The target was an SCP2 domain-containing protein from Pseudomonadota.

Target sequence: MTLPLETLKERAAGDALLARFALDFDCALLIGDGDTDWLVRITRGEVVQVTKGPFIMPKTDLRLRAASDTWSKFLAPVPPPGYHDLLALRRFRRIQIEGDIQLMSAYLFYLKRLFALLRA

Starting minibinder: DREFYRGMFRDKNYMTEEEFEEKLRVMLDELEEYADDEEEAERIKEEIEDFVELYREAQEDMARKRRRAQ

All structures and binding outcomes here were predicted by computation, and none was measured.

The first mutant, Y55R/M62L/R66L, was predicted to bind about as strongly as the starting design, which remained the incumbent. All three positions lay in the binder's third helix. Before and after, residue 55 only grazed target S105, residue 62 grazed target Q102, and residue 66 had no stable partner.

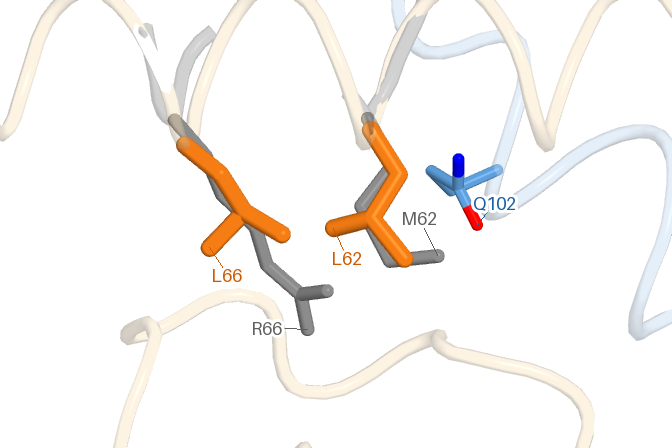
M62L and R66L near target Q102, with old side chains in gray, new ones in orange and target residues in blue. Here and below, any dashes link polar atoms that lie close in one sampled model; the discussion ignores those that don't recur across predictions.

With R25Q/R56K, predicted binding came out about equal to the incumbent's, and neither mutation was kept. These positions, in helices 2 and 3, made no lasting contact with the target in either form.

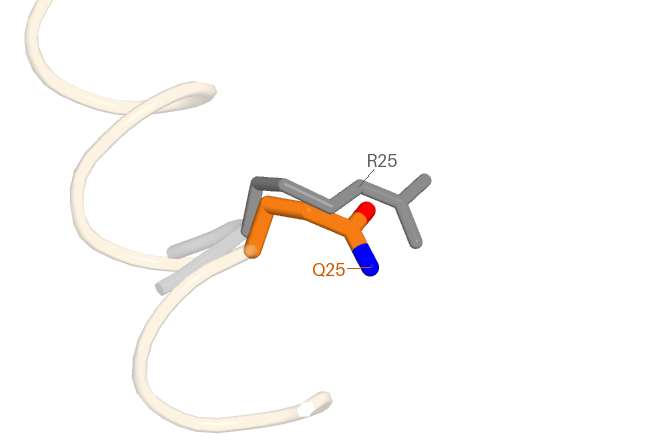
R25Q, with no target residue close enough to draw.

E17N/V26L/Y55R raised the predicted affinity and became the incumbent. In helix 2, V26 had made no stable contact, whereas the longer leucine reached target F109, a plausible hydrophobic gain. Residue 17 stayed off the target and residue 55 still skimmed S105. Elsewhere, binder F51 gained contact with F109, K12 with target D26, and N13 hydrogen-bonded to target D100, while M15 lost its packing against S105 and D50 against R91. No single mutation could be credited.

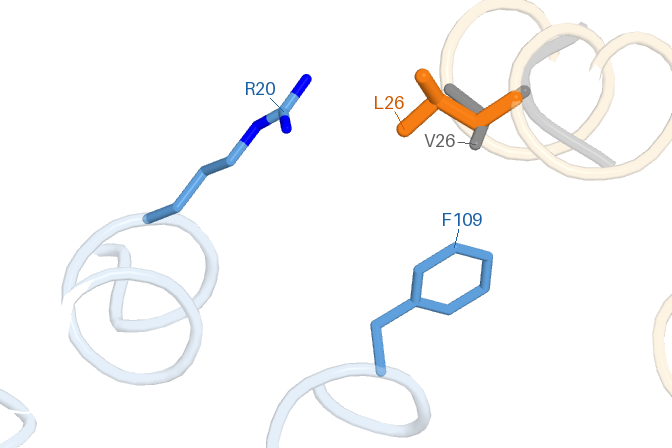
V26L beside target R20 and F109.

Against this target, N13L/E47R made for a far worse predicted binder, with no reliable pose, and was dropped. Loop residue N13 had hydrogen-bonded to target D100, which a leucine side chain cannot do. E47, in helix 3, had lain near the like-charged target D85 but formed a salt bridge with target K112. Arginine might suit the former yet repel the latter.

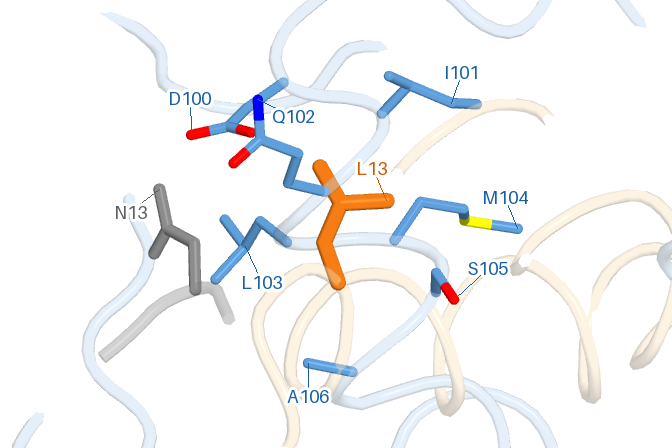
N13L laid onto the earlier pose, beside target D100 through A106.

The D50P/L54R/A58F mutant was expected to bind far less strongly; it could not be placed with confidence and was discarded. Each helix 3 mutation carried a risk. Proline removed D50's salt bridge to target R91 and could distort the helix. Arginine put a charge where L54 had nestled among target L87, I101, M104, S105 and L108. Phenylalanine added bulk where A58 had met Q102.

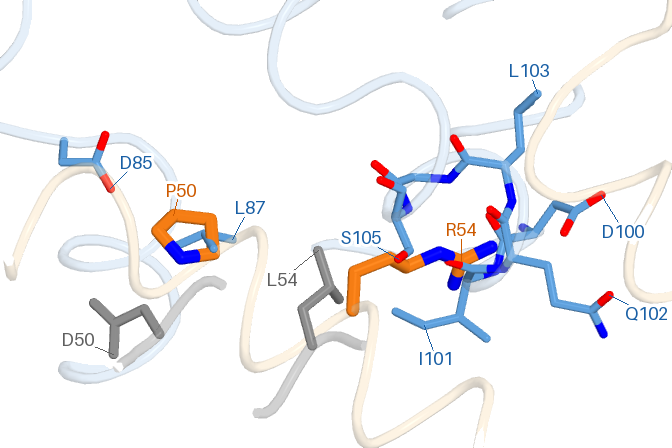
L54R and D50P laid onto the earlier pose, near target D85, L87 and D100 through S105.

With E47D/L54I, computed binding came out far weaker, without a dependable pose, so the incumbent stood. Both mutations were chemically conservative. However, the shorter aspartate might not reach target K112, and isoleucine, which branches next to the backbone, might fit poorly where L54 had packed.

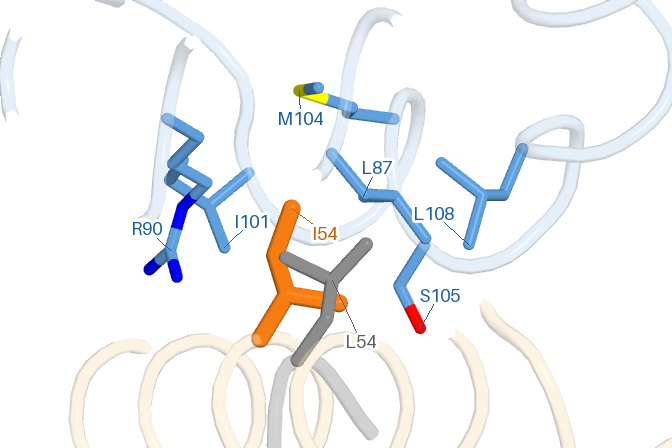
L54I among target L87, R90, I101, M104, S105 and L108.

L26F/E57R/M62Q sharply lowered the predicted affinity, yielded no trustworthy pose and was rejected. Binder L26 had rested against target F109, and M62 against Q102. E57, in helix 3, had formed a salt bridge with target R90, so arginine would have set two positive charges together. That was a plausible cause, though it was not isolated.

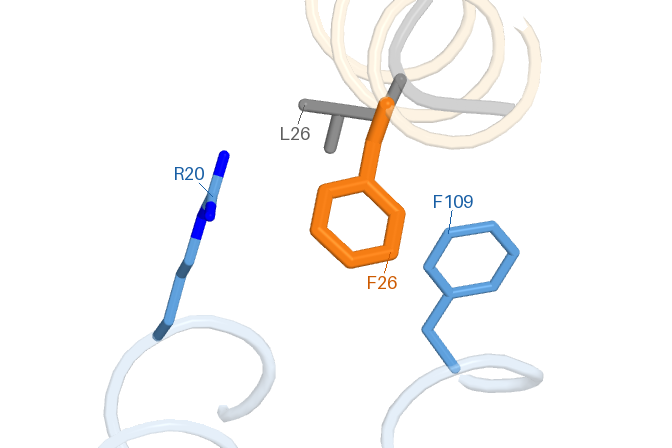
L26F beside target R20 and F109.

R43H/M62V made for a worse predicted binder and was not kept. Both helix 3 positions retained their partners, target H84 and Q102 respectively, but binder F51 lost contact with F109. Valine's low helix propensity might have contributed; the contacts at the mutated sites explained little.

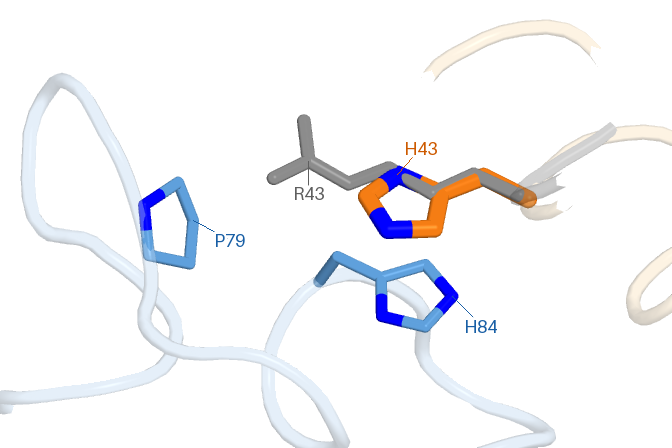
R43H near target P79 and H84.

The R10P/M62L mutant was predicted to bind more strongly, and it became the incumbent. Loop residue 10 had no stable target contact in either form, and leucine lay against target Q102 as methionine had. Binder K12 lost its packing and salt bridge with target D26. The contacts did not explain the gain, although proline might have stiffened the loop in a useful shape.

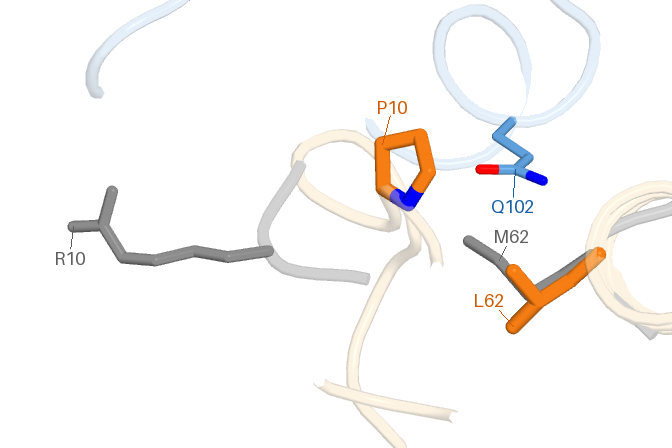
M62L and R10P with target Q102.

With F9E/E21R/R66L, predicted binding came out weaker, and the mutant was set aside. These positions, in the loop, helix 2 and helix 3, had no lasting target contacts before or after, suggesting an indirect effect. Binder K12 regained its salt bridge to target D26, while a hydrogen bond to target Q102 passed from binder D61 to the backbone of A58.

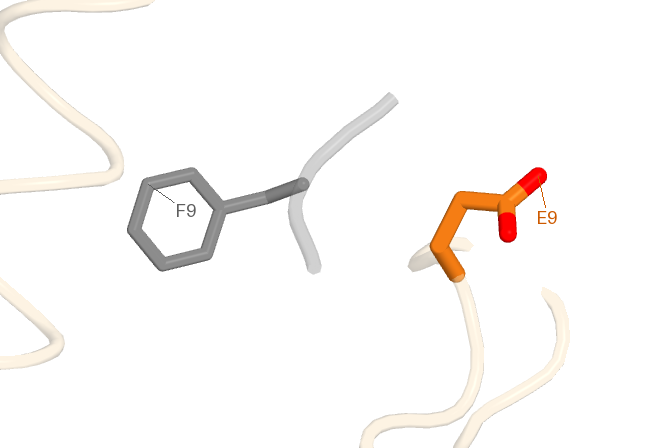
F9E, with the old binder laid onto the new pose and no target residue close enough to draw.

E47S/D50P/F51Y greatly reduced the predicted affinity, left the pose unresolved and was discarded. It removed two helix 3 acids that had paired with target K112 and R91, and again put proline within the helix. It also added a hydroxyl where F51 had met the nonpolar target L108 and F109. Any of these could have mattered.

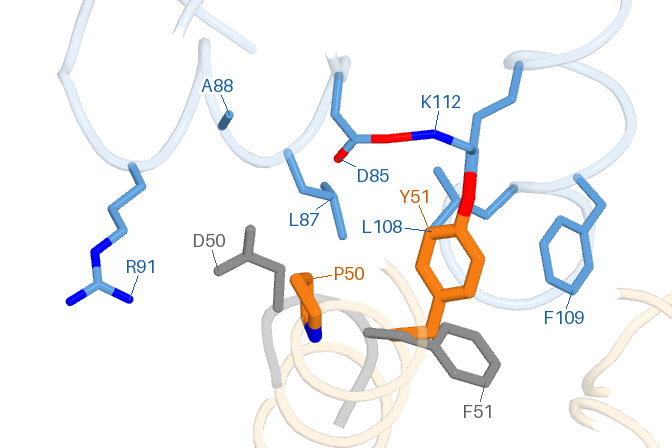
F51Y and D50P near target D85, L87, A88, R91, L108, F109 and K112.

D11Y/E21R made for a worse binder in the prediction, and the incumbent stayed. Loop residue D11 had brushed target Q102, whereas tyrosine found no stable partner; residue 21 remained off the target. Binder N13 lost its packing against Q102, and the hydrogen bond again moved from binder D61 to A58. Both E21R mutants showed that exchange, which cast suspicion on the shared mutation without isolating it.

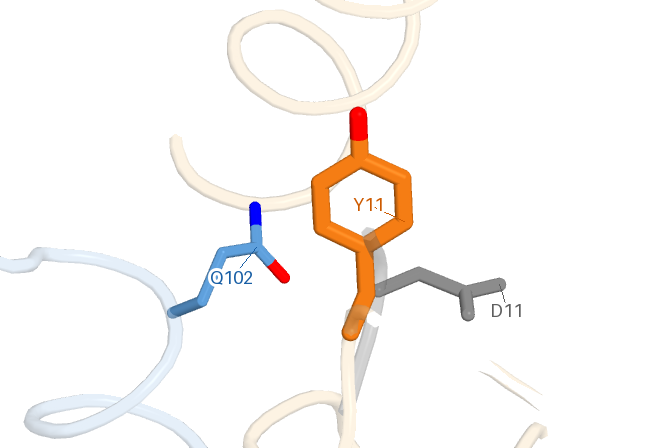
D11Y near target Q102.

The N13R/L54V/L62M mutant was predicted to bind far less strongly and was rejected. R13 formed salt bridges with the target's D61 and D100 but gave up asparagine's packing against Q102. The smaller V54 kept target L87, M104 and S105 but lost I101, while residue 62 still met Q102. Binder K12 gained a backbone hydrogen bond to target Y107, and E47 lost its bridge to K112. The new bonds apparently did not offset the losses.

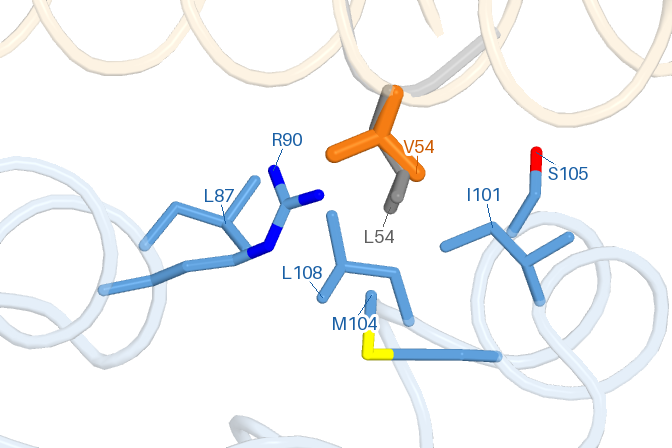
L54V among target L87, R90, I101, M104, S105 and L108.

With T16P/R56K, computed binding came out stronger, and this mutant became the incumbent. Neither loop residue 16 nor helix residue 56 touched the target steadily, before or after. Binder Y14 gained a backbone hydrogen bond to target Q102, while L26 loosened from F109. Since R56K had earlier appeared in a neutral mutant, proline's shaping of the loop was the likelier explanation, though it was never tested alone.

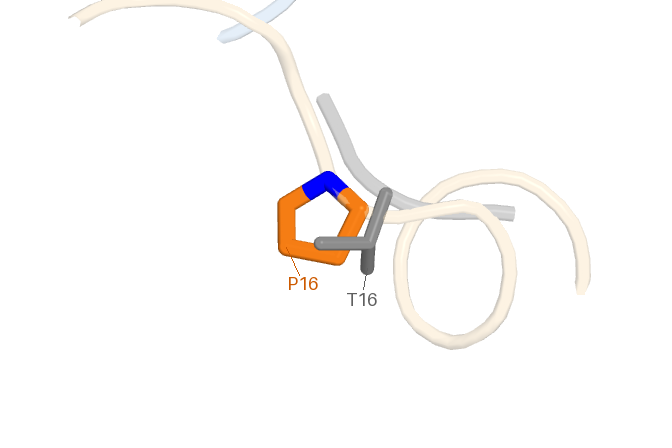
T16P, with no target residue close enough to draw.

R43K/F51W lowered the predicted affinity substantially and was dropped. Lysine kept the contact with target H84. Tryptophan still met target L108 and F109 and added a hydrogen bond to the backbone of S105, and binder A58 gained I101. However, binder P10 and Y14 lost their backbone hydrogen bonds to Q102, and Y14 its packing there. The larger ring might have displaced the loop.

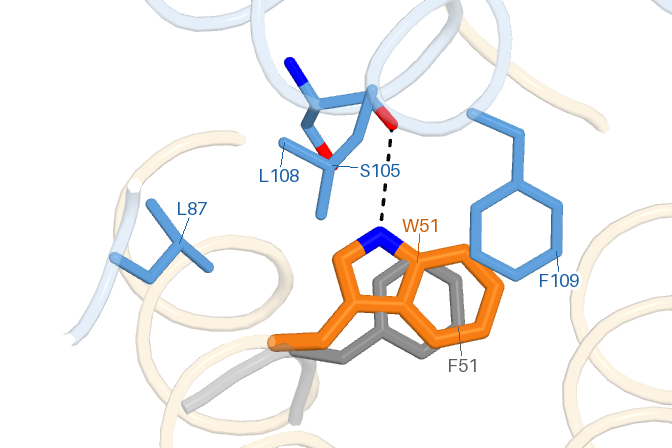
F51W among target L87, S105, L108 and F109.

D11E/K12T made for a far worse predicted binder and was not retained. Both loop residues had lightly touched target Q102, and neither replacement held a contact. The pose shifted, with helix 3 gaining contacts to target R90 and I101, while binder P10 lost its hydrogen bond to Q102 and N13 lost its hold on D100 and Q102. Even peripheral loop residues seemed to help position their neighbors.

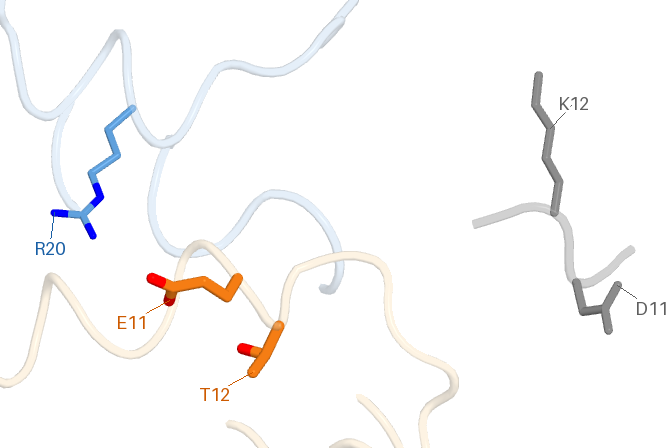
D11E and K12T near target R20, with the old binder laid onto the new pose.

The K12E/E57D mutant was expected to bind much less strongly, leaving the incumbent in place. Aspartate preserved the salt bridge to target R90, whereas E12 lost lysine's slight contact with Q102. Binder L54 and A58 gained packing, but P10, N13 and Y14 all lost interactions with Q102. Again, extra helix contacts did not appear to compensate for a loosened loop.

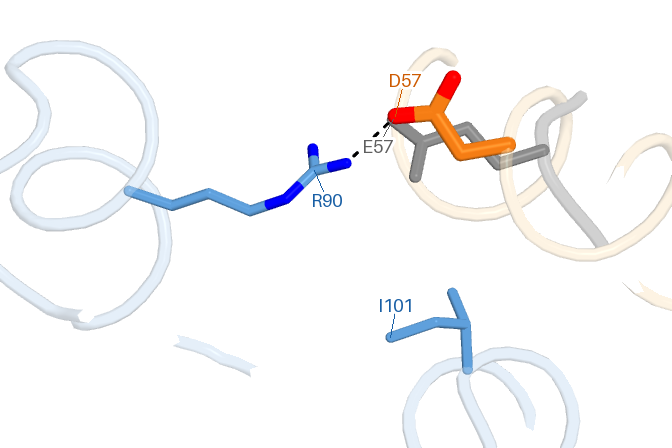
E57D beside target R90 and I101.

With D11E/D50L, predicted binding came out about equal to the incumbent's, and neither mutation was adopted. E11 still brushed target Q102, hinting that K12T had mattered more in the earlier pairing. L50 gave up the salt bridge to target R91 but escaped the repulsion from D85 and packed against L87, A88 and R91. Binder E53 picked up a bridge to R91 and E46 hydrogen-bonded to H84, while Y14 lost its backbone bond to Q102. Gains and losses seemed to balance.

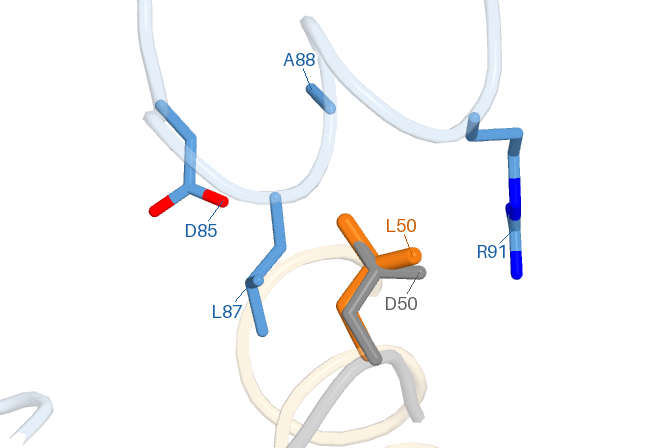
D50L among target D85, L87, A88 and R91.

M15R/L26Q/L62F cut the predicted affinity steeply and was rejected. Loop residue M15 had packed against target A106, and L26 had grazed R20 and F109; their polar replacements held no contacts. F62 packed against Q102 more fully than leucine had, and helix 3 gained other contacts. Yet binder P10 and N13 lost their hydrogen bonds to Q102 and D100, perhaps because M15 no longer steadied the loop.

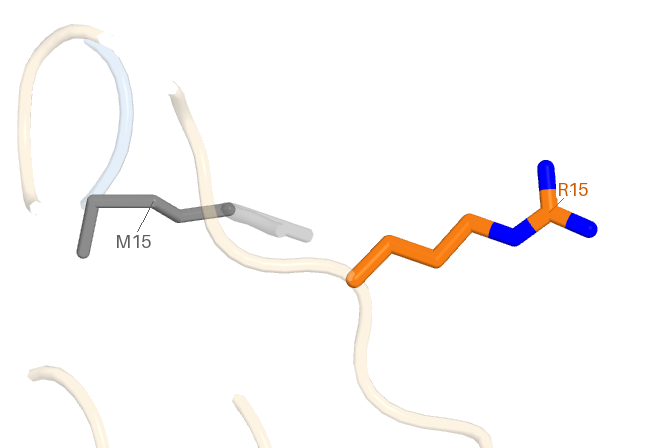
M15R, with the old binder laid onto the new pose and no target residue close enough to draw.

The best design overall carried R10P/T16P/E17N/V26L/Y55R/R56K/M62L. Its predicted binding was far better than the starting design's, and its interface was modelled with confidence.

Final sequence: DREFYRGMFPDKNYMPNEEFEEKLRLMLDELEEYADDEEEAERIKEEIEDFVELRKEAQEDLARKRRRAQ

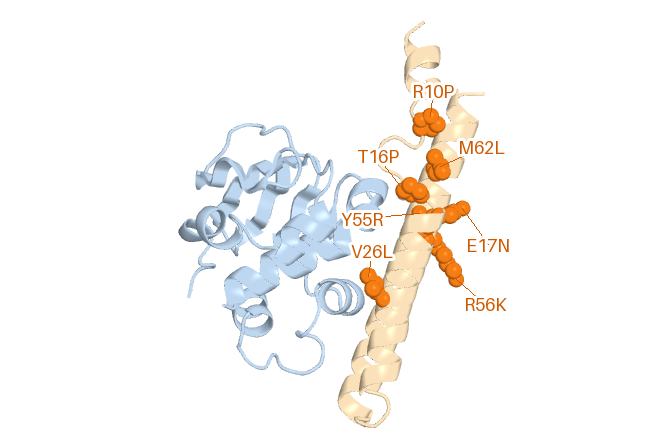
The final complex, with the target in pale blue, the binder in pale orange and side chains that differ from the start as orange spheres.

The predictions favored a binder whose third helix supplied a nonpolar center: L54 against target L87, I101, M104 and S105, F51 against L108 and F109, and a small A58 beside Q102. Around it, binder acids E46, E47 and E57 paired with target R91, K112 and R90, while R43 met H84 and D61 hydrogen-bonded to Q102. Position 50 accepted aspartate or leucine. From helix 2, K23 hydrogen-bonded to the backbone of A106 and joined M27 against F109.

They also favored a loop held against target D100 through A106, with N13 bonded to D100, the backbones of P10 and Y14 bonded to Q102, a nonpolar M15, and K12 retained. Prolines at 10 and 16 both accompanied gains. The changes to avoid, on the evidence of combined mutations, were proline within helix 3, replacing L54 or F51 even with close relatives, positive charge at 47 or 57, and extra helix packing gained at the expense of the loop's hydrogen bonds.